The starting design is a 66-residue minibinder that sits along an exposed strand of its target, a CMP/dCMP-type deaminase domain-containing protein. Every structure and outcome here is computed, and nothing comes from a binding experiment.

Target: MTDKQDLYFLGMAQYCSTASKDPSTKTGAVIVAPNGSVVGTGYNGFPQGMSDADENWNNREEKYSRVVHCEVNALIFAARAIPEGSTLYTYPFMSCDRCIVQMLQAGIKRFVAPTATKEQNERWGAAFARTREYILECGGELVEYYNH

Starting design: MHKIIFSRRGLNEENLRRYYDAQRNGYGIDDPREAVRILAEFIERNGVDTSKFSPDFQELLRRYRQ

Modelled complex:
Amino acid sequence: MTDKQDLYFLGMAQYCSTASKDPSTKTGAVIVAPNGSVVGTGYNGFPQGMSDADENWNNREEKYSRVVHCEVNALIFAARAIPEGSTLYTYPFMSCDRCIVQMLQAGIKRFVAPTATKEQNERWGAAFARTREYILECGGELVEYYNH
Amino acid sequence: MHKIIFSRRGLNEENLRRYYDAQRNGYGIDDPREAVRILAEFIERNGVDTSKFSPDFQELLRRYRQ
Repeated sequence: MTDKQDLYFLGMAQYCSTASKDPSTKTGAVIVAPNGSVVGTGYNGFPQGMSDADENWNNREEKYSRVVHCEVNALIFAARAIPEGSTLYTYPFMSCDRCIVQMLQAGIKRFVAPTATKEQNERWGAAFARTREYILECGGELVEYYNH
Repeated sequence: MHKIIFSRRGLNEENLRRYYDAQRNGYGIDDPREAVRILAEFIERNGVDTSKFSPDFQELLRRYRQ
């Protein structure tokens, strides 16, 4: 994948994230095969058919017990084996350590995300550090894009 | 737009300098000693050979260990 292609698909993941109803953190994911075809997309949200009532999104316990992460949704909605050499794009930051192990088990070895903000690293930086290590342990690649 | 590559082939001086820069600018690590410590720990865990890195970068990495 070229930088132009990576930035294009990060833009797609960003657009996917706009569909999320999470009032705190909207996330999006896109899985792309080596030939450039989109294999699956997702955003964080409750399972299909589950109520999106504001009280479920605004109650911490109800939200955490219901929400499915964007990359997990992308994997589920692909509804097929992930082609070898596929890339997972996530926005606005990389997969957490809990989700990355599932993506690695699905055979994904290339990951692309923007760098997390200072606030996001204060909250989840330890998980992001583990994500980088797990990807390397499996012989994968993570590309992080940033401005400045 | 800048990028950092985390892969076995991408663990070269150029990408590690970008990782250091990202800690200061993108990740919000204000203390340069903390940024160096994180970088040095990453290098050690991943078995990166730094012996052929530029002298100034090798000196930067030594600060964490002294």

The binder's first strand pairs with the target's through backbone hydrogen bonds, joining binder H2, I4 and F6 to target Y146, E144 and L142, respectively. Its first helix brings Y27 against target T115, N121 and R132, and its second rests F42 on target L136. Each mutant is compared with the working design, the best so far.

Q: What does I4V+G26S do? Binder I4 lies against target Y146, while G26, in the first helix, only grazes target residues T115 to K118 and N121.

A: Predicted affinity increases greatly, and this becomes the working design. V4 keeps the isoleucine's contacts, and S26 hydrogen-bonds to target T115 and touches Y146. A small hydroxyl plausibly fills space that glycine left empty, though the two substitutions cannot be credited separately.

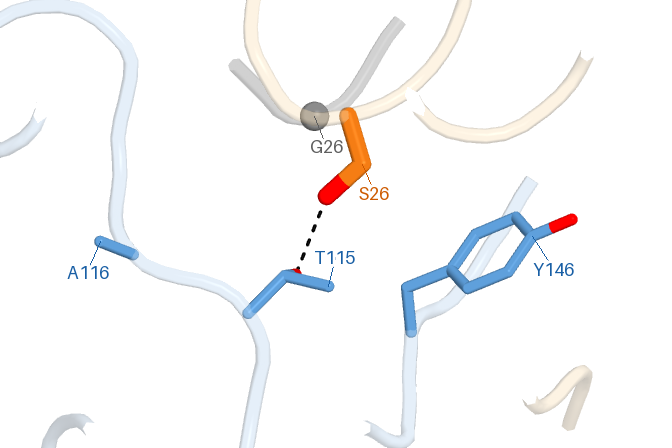
G26S beside target T115, A116 and Y146, with the old residue in gray, the new in orange and the target's in blue. The close-ups each come from a single predicted structure, whose polar contacts are dashed; a bond that most other predictions lack is treated as absent in the text.

Q: How does H2W+V4M fare? Both binder positions pair with the target strand and touch its Y146, and H2 also reaches target H148.

A: It ranks far worse, and the model cannot place the binder reliably. Two larger side chains may crowd Y146 and disturb the strand pairing.

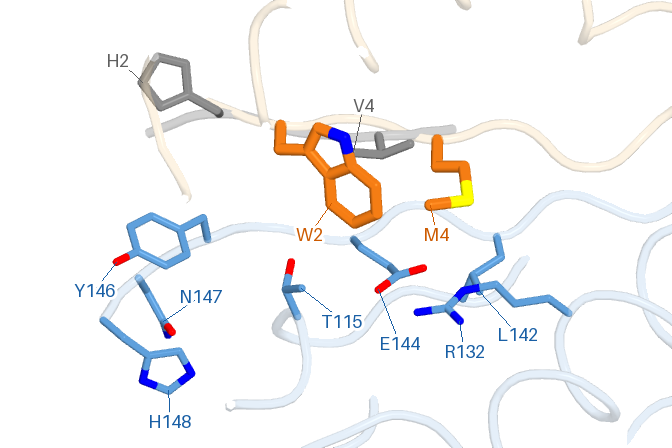
H2W+V4M, with target residues including E144, Y146 and H148.

Q: What about K3M+R45Y? Binder K3 lies against target V143 and Y145 and forms a salt bridge with target D3, while R45, in the second helix, forms one with target E133.

A: This mutant is much less likely to bind, by the model, and has no dependable pose. Neither replacement carries a positive charge, so losing one or both salt bridges is a reasonable explanation.

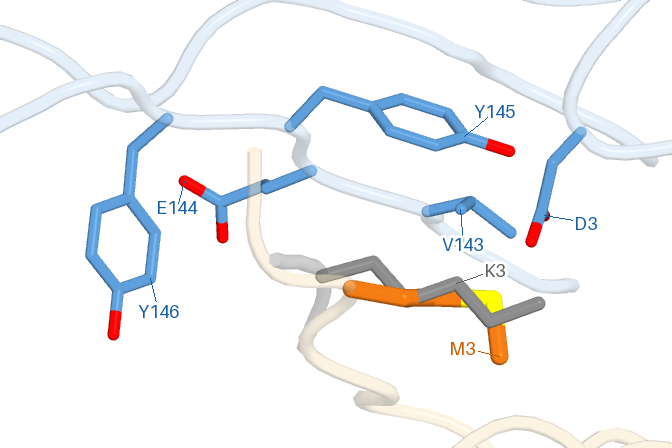
K3M near target D3, V143 and Y145.

Q: What happens with H2K+F6Y? Binder H2 touches target Y146 and H148, and the ring of F6 sits against target R132, L142 and E144.

A: The pair is computed to be favorable and is carried forward. K2 preserves the backbone bond and side-chain contact with Y146. Y6 keeps the ring contacts and adds hydrogen bonds to R132 and E144, while binder S26 and Y27 gain bonds to the backbone of target A116. A hydroxyl seems well suited to these charged neighbors, although K2 may share the credit.

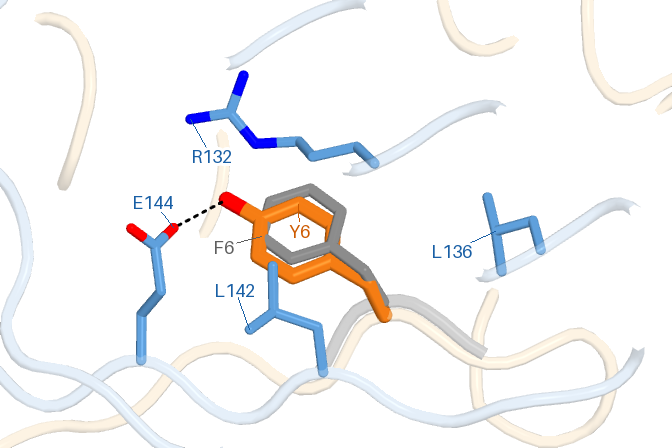
F6Y among target R132, L136, L142 and E144.

Q: Where does K2F+V4E lead? Binder K2 and V4 both rest against target Y146 from within the paired strand.

A: Predicted affinity decreases sharply, and no trustworthy pose emerges. Glutamate would put a negative charge near target E144, which may be repulsive, and the phenylalanine could be awkward too.

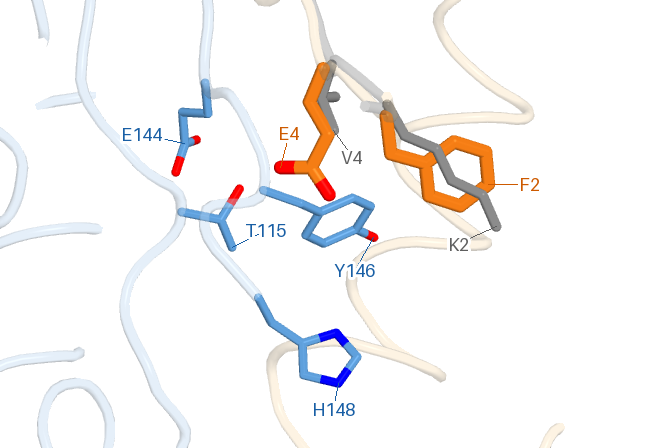
K2F+V4E near target T115, E144, Y146 and H148.

Q: And K2N+I5V? Binder K2 contacts target Y146, and I5, farther along the strand, touches target E141.

A: The mutant is predicted to bind far more weakly. N2 retains the Y146 contacts, and V5 touches both E141 and target V143. Binder M1 slips off target Y146 and N147, and Y6 loses its bond to target R132, but these modest shifts do not clearly explain so large a drop.

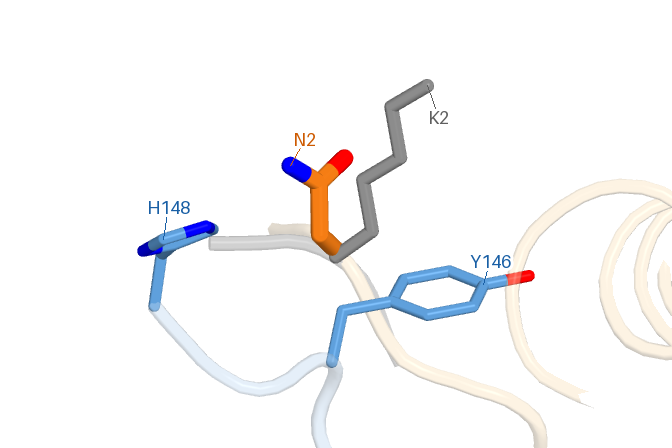
K2N beside target Y146 and H148.

Q: What is the effect of K3I+V4W? Binder K3 supplies the salt bridge to target D3, and V4 lies against target Y146.

A: The combination is computed to be strongly unfavorable, leaving the binder's position uncertain. Isoleucine cannot make the salt bridge, and tryptophan may be too bulky for the valine's space. Either could be responsible.

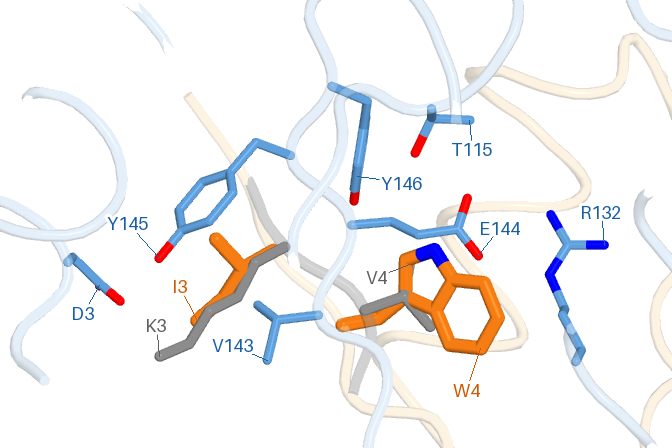
K3I+V4W, with target residues including D3, V143, E144 and Y146.

Q: How about Y6G+Q23D? Binder Y6 touches target L142 and hydrogen-bonds to R132 and E144, while Q23, in the first helix, just brushes R132.

A: It ranks much worse, without a reliable bound arrangement. Glycine removes the whole ring and tends to loosen strands, making it the likelier culprit, though the aspartate is not tested alone.

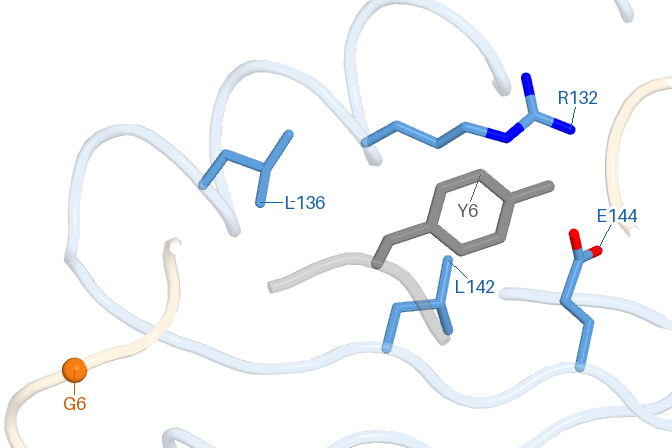
Y6G laid onto the earlier design's pose, with target R132, L136, L142 and E144.

Q: What does Y6V+Y27L do? Both binder tyrosines hydrogen-bond to target R132 and E144, and Y27 also lies against target T115, A116 and N121.

A: By the model, this mutant is far less likely to bind, and its placement is unresolved. Valine and leucine remain hydrophobic but lack the reach and hydroxyl of tyrosine, which probably leaves that charged patch poorly matched.

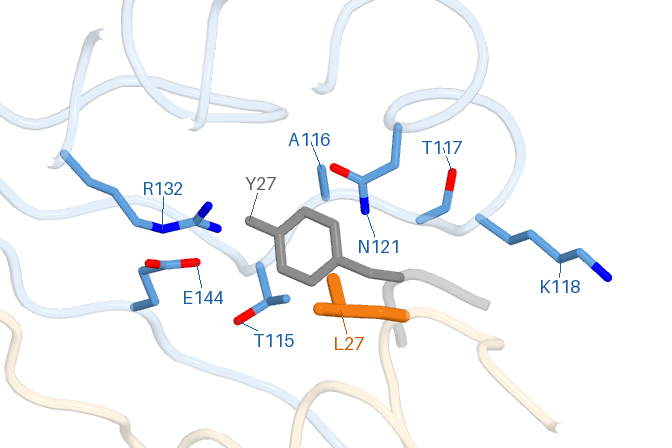
Y27L, with target residues including T115, A116, N121, R132 and E144.

Q: What comes of I5Q+N46V? Binder I5 touches target E141, and N46, in the second helix, makes only glancing contact with target L136.

A: Predicted affinity decreases steeply, and the model settles on no convincing pose. The old contacts say little about why. Glutamine favors strands less than isoleucine, and valine is a poor helix former, so the binder's own fold may suffer.

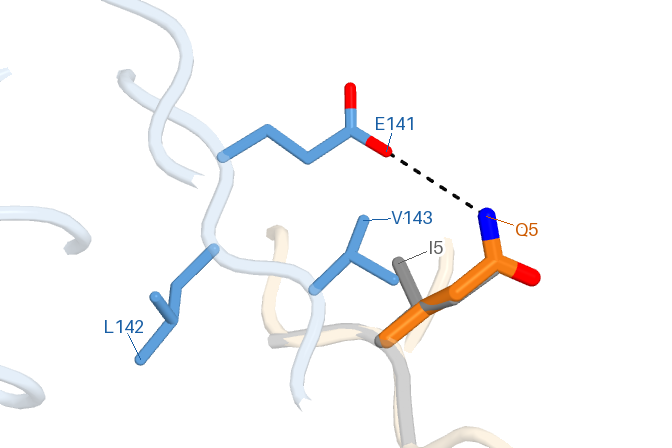
I5Q beside target E141, L142 and V143.

Q: How does Y6F+S26V compare? Binder Y6 hydrogen-bonds to target R132 and E144, and S26 to target T115 and the backbone of A116 and K118.

A: It ranks far worse. F6 keeps the ring contacts and V26 touches target T115 and Y146, but all those hydrogen bonds disappear, as does one from binder D21 to Y146. Since phenylalanine was present in an earlier working design, suspicion leans toward valine, without isolating it.

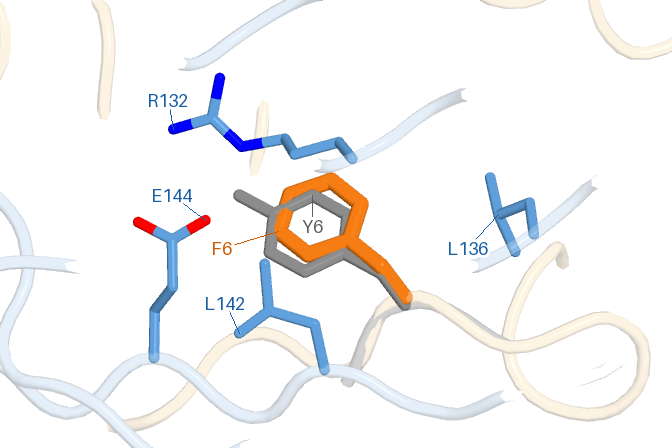
Y6F among target R132, L136, L142 and E144.

Q: What happens with Q23L+N46Q? These binder helix residues only skim the target, Q23 at R132 and N46 at L136.

A: The mutant is predicted to bind more tightly and becomes the working design. The longer Q46 settles against L136, while L23 has no consistent target contact. Binder Y19 now touches and hydrogen-bonds to R132, as Y6 and Y27 give up their bonds to it, and binder R18 gains a backbone bond to target Y146. The benefit may come from the added reach, this rearrangement, or both.

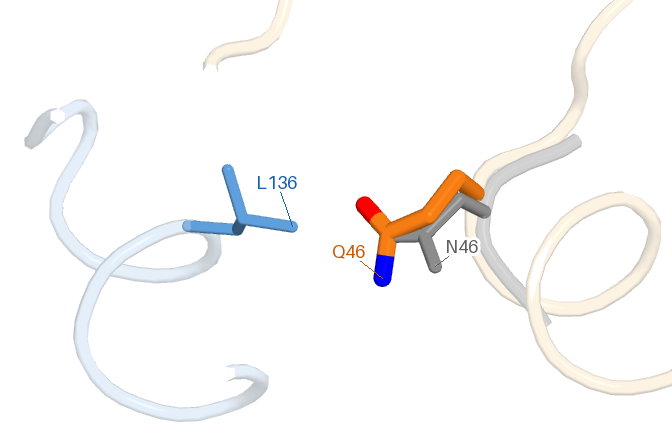
N46Q beside target L136.

Q: What about M1L+N25Y? Binder M1 spreads across target L7, Y145, Y146 and N147, and N25, in the first helix, touches target H148.

A: Predicted affinity is about unchanged, so the working design stays. L1 keeps only the L7 and Y145 contacts, and Y25 still meets H148. These peripheral positions appear tolerant, unless the two effects cancel.

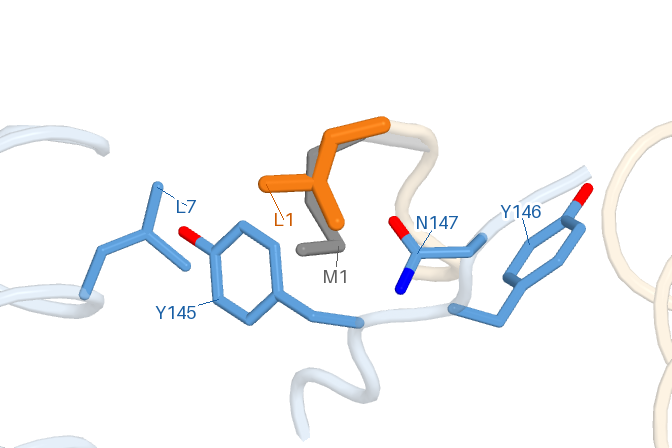
M1L near target L7, Y145, Y146 and N147.

Q: And M1L+R24F? Binder M1 has those same four contacts, while R24, in the first helix, has no lasting contact with the target.

A: This pairing is computed to be very unfavorable. L1 behaves as before, F24 stays clear of the target, and binder Y19 loses its hydrogen bond to target R132. Because M1L was tolerated alongside N25Y, R24F is the likelier cause, perhaps acting through the binder's own structure.

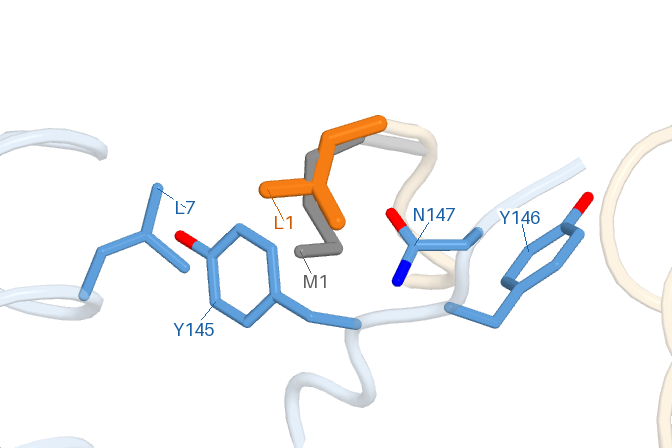
M1L, with target L7, Y145, Y146 and N147 drawn around it.

Q: What does I5K+R8K do? Binder I5 touches target E141, and R8, in the following loop, lightly brushes target L136.

A: It ranks about the same and is not kept. K5 adds a salt bridge to E141, K8 skims target L136 and E137, and binder Y27 regains its bond to target R132. The new charge pair may do little more than repay the cost of shedding water.

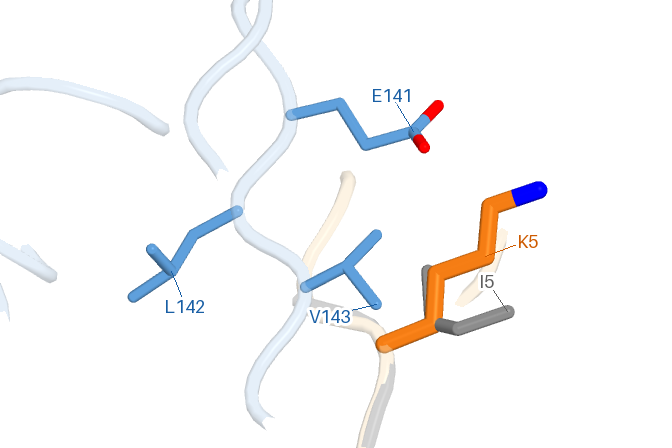
I5K beside target E141, L142 and V143.

Q: How does K2W+S26Y fare? Binder K2 touches target Y146 and H148, and S26 hydrogen-bonds to target T115, A116 and K118.

A: The mutant is predicted to bind much more weakly. W2 holds on to Y146 but not H148. Y26 lies against T115 and Y146 and makes a backbone bond to target N121, yet loses all the serine's bonds, and binder Y19 leaves target R132. As with valine, a larger side chain at 26 seems a poor substitute, although tryptophan may contribute.

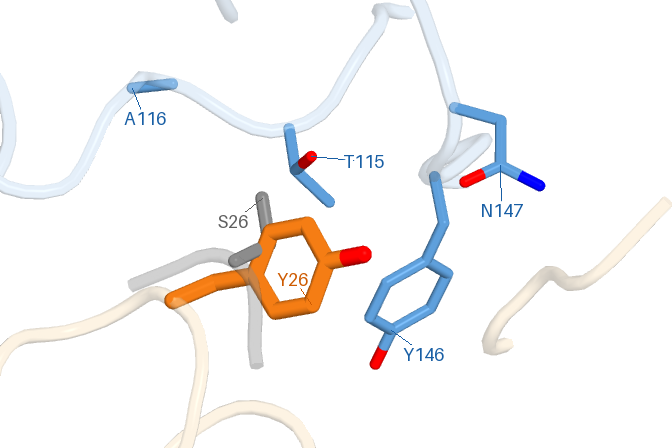
S26Y near target T115, A116, Y146 and N147.

The best design overall carries H2K+I4V+F6Y+Q23L+G26S+N46Q. It ranks far better than the start, and its predicted interface is confident.

Final design: MKKVIYSRRGLNEENLRRYYDALRNSYGIDDPREAVRILAEFIERQGVDTSKFSPDFQELLRRYRQ

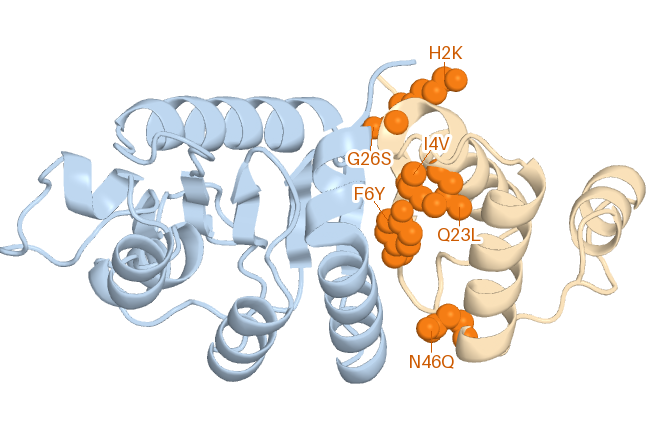
The final complex, with the target in pale blue, the binder in pale orange and the side chains that differ from the start as orange spheres.

For this target, the predictions favor a binder strand whose positions 2, 4 and 6 pair with target Y146, E144 and L142. Along it, they favor lysine at 2, compact valine at 4, and tyrosine at 6, whose ring meets target R132 and whose hydroxyl reaches E144. In the first helix, they favor a small hydroxyl at 26 for the target's T115 to K118 stretch, and tyrosines at 19 and 27 for R132 and E144. Binder F42 and Q46 cover target L136, and salt bridges join binder K3, D30 and R45 to target D3, K118 and E133.

Because the substitutions come in pairs, the warnings about single positions are inferences. The predictions argue against aromatics at 2, bulk or negative charge at 4, larger side chains at 26, removing the rings at 6 and 27, and dropping the positive charges at 3 and 45. They also suggest caution at 24, even though it lies off the interface.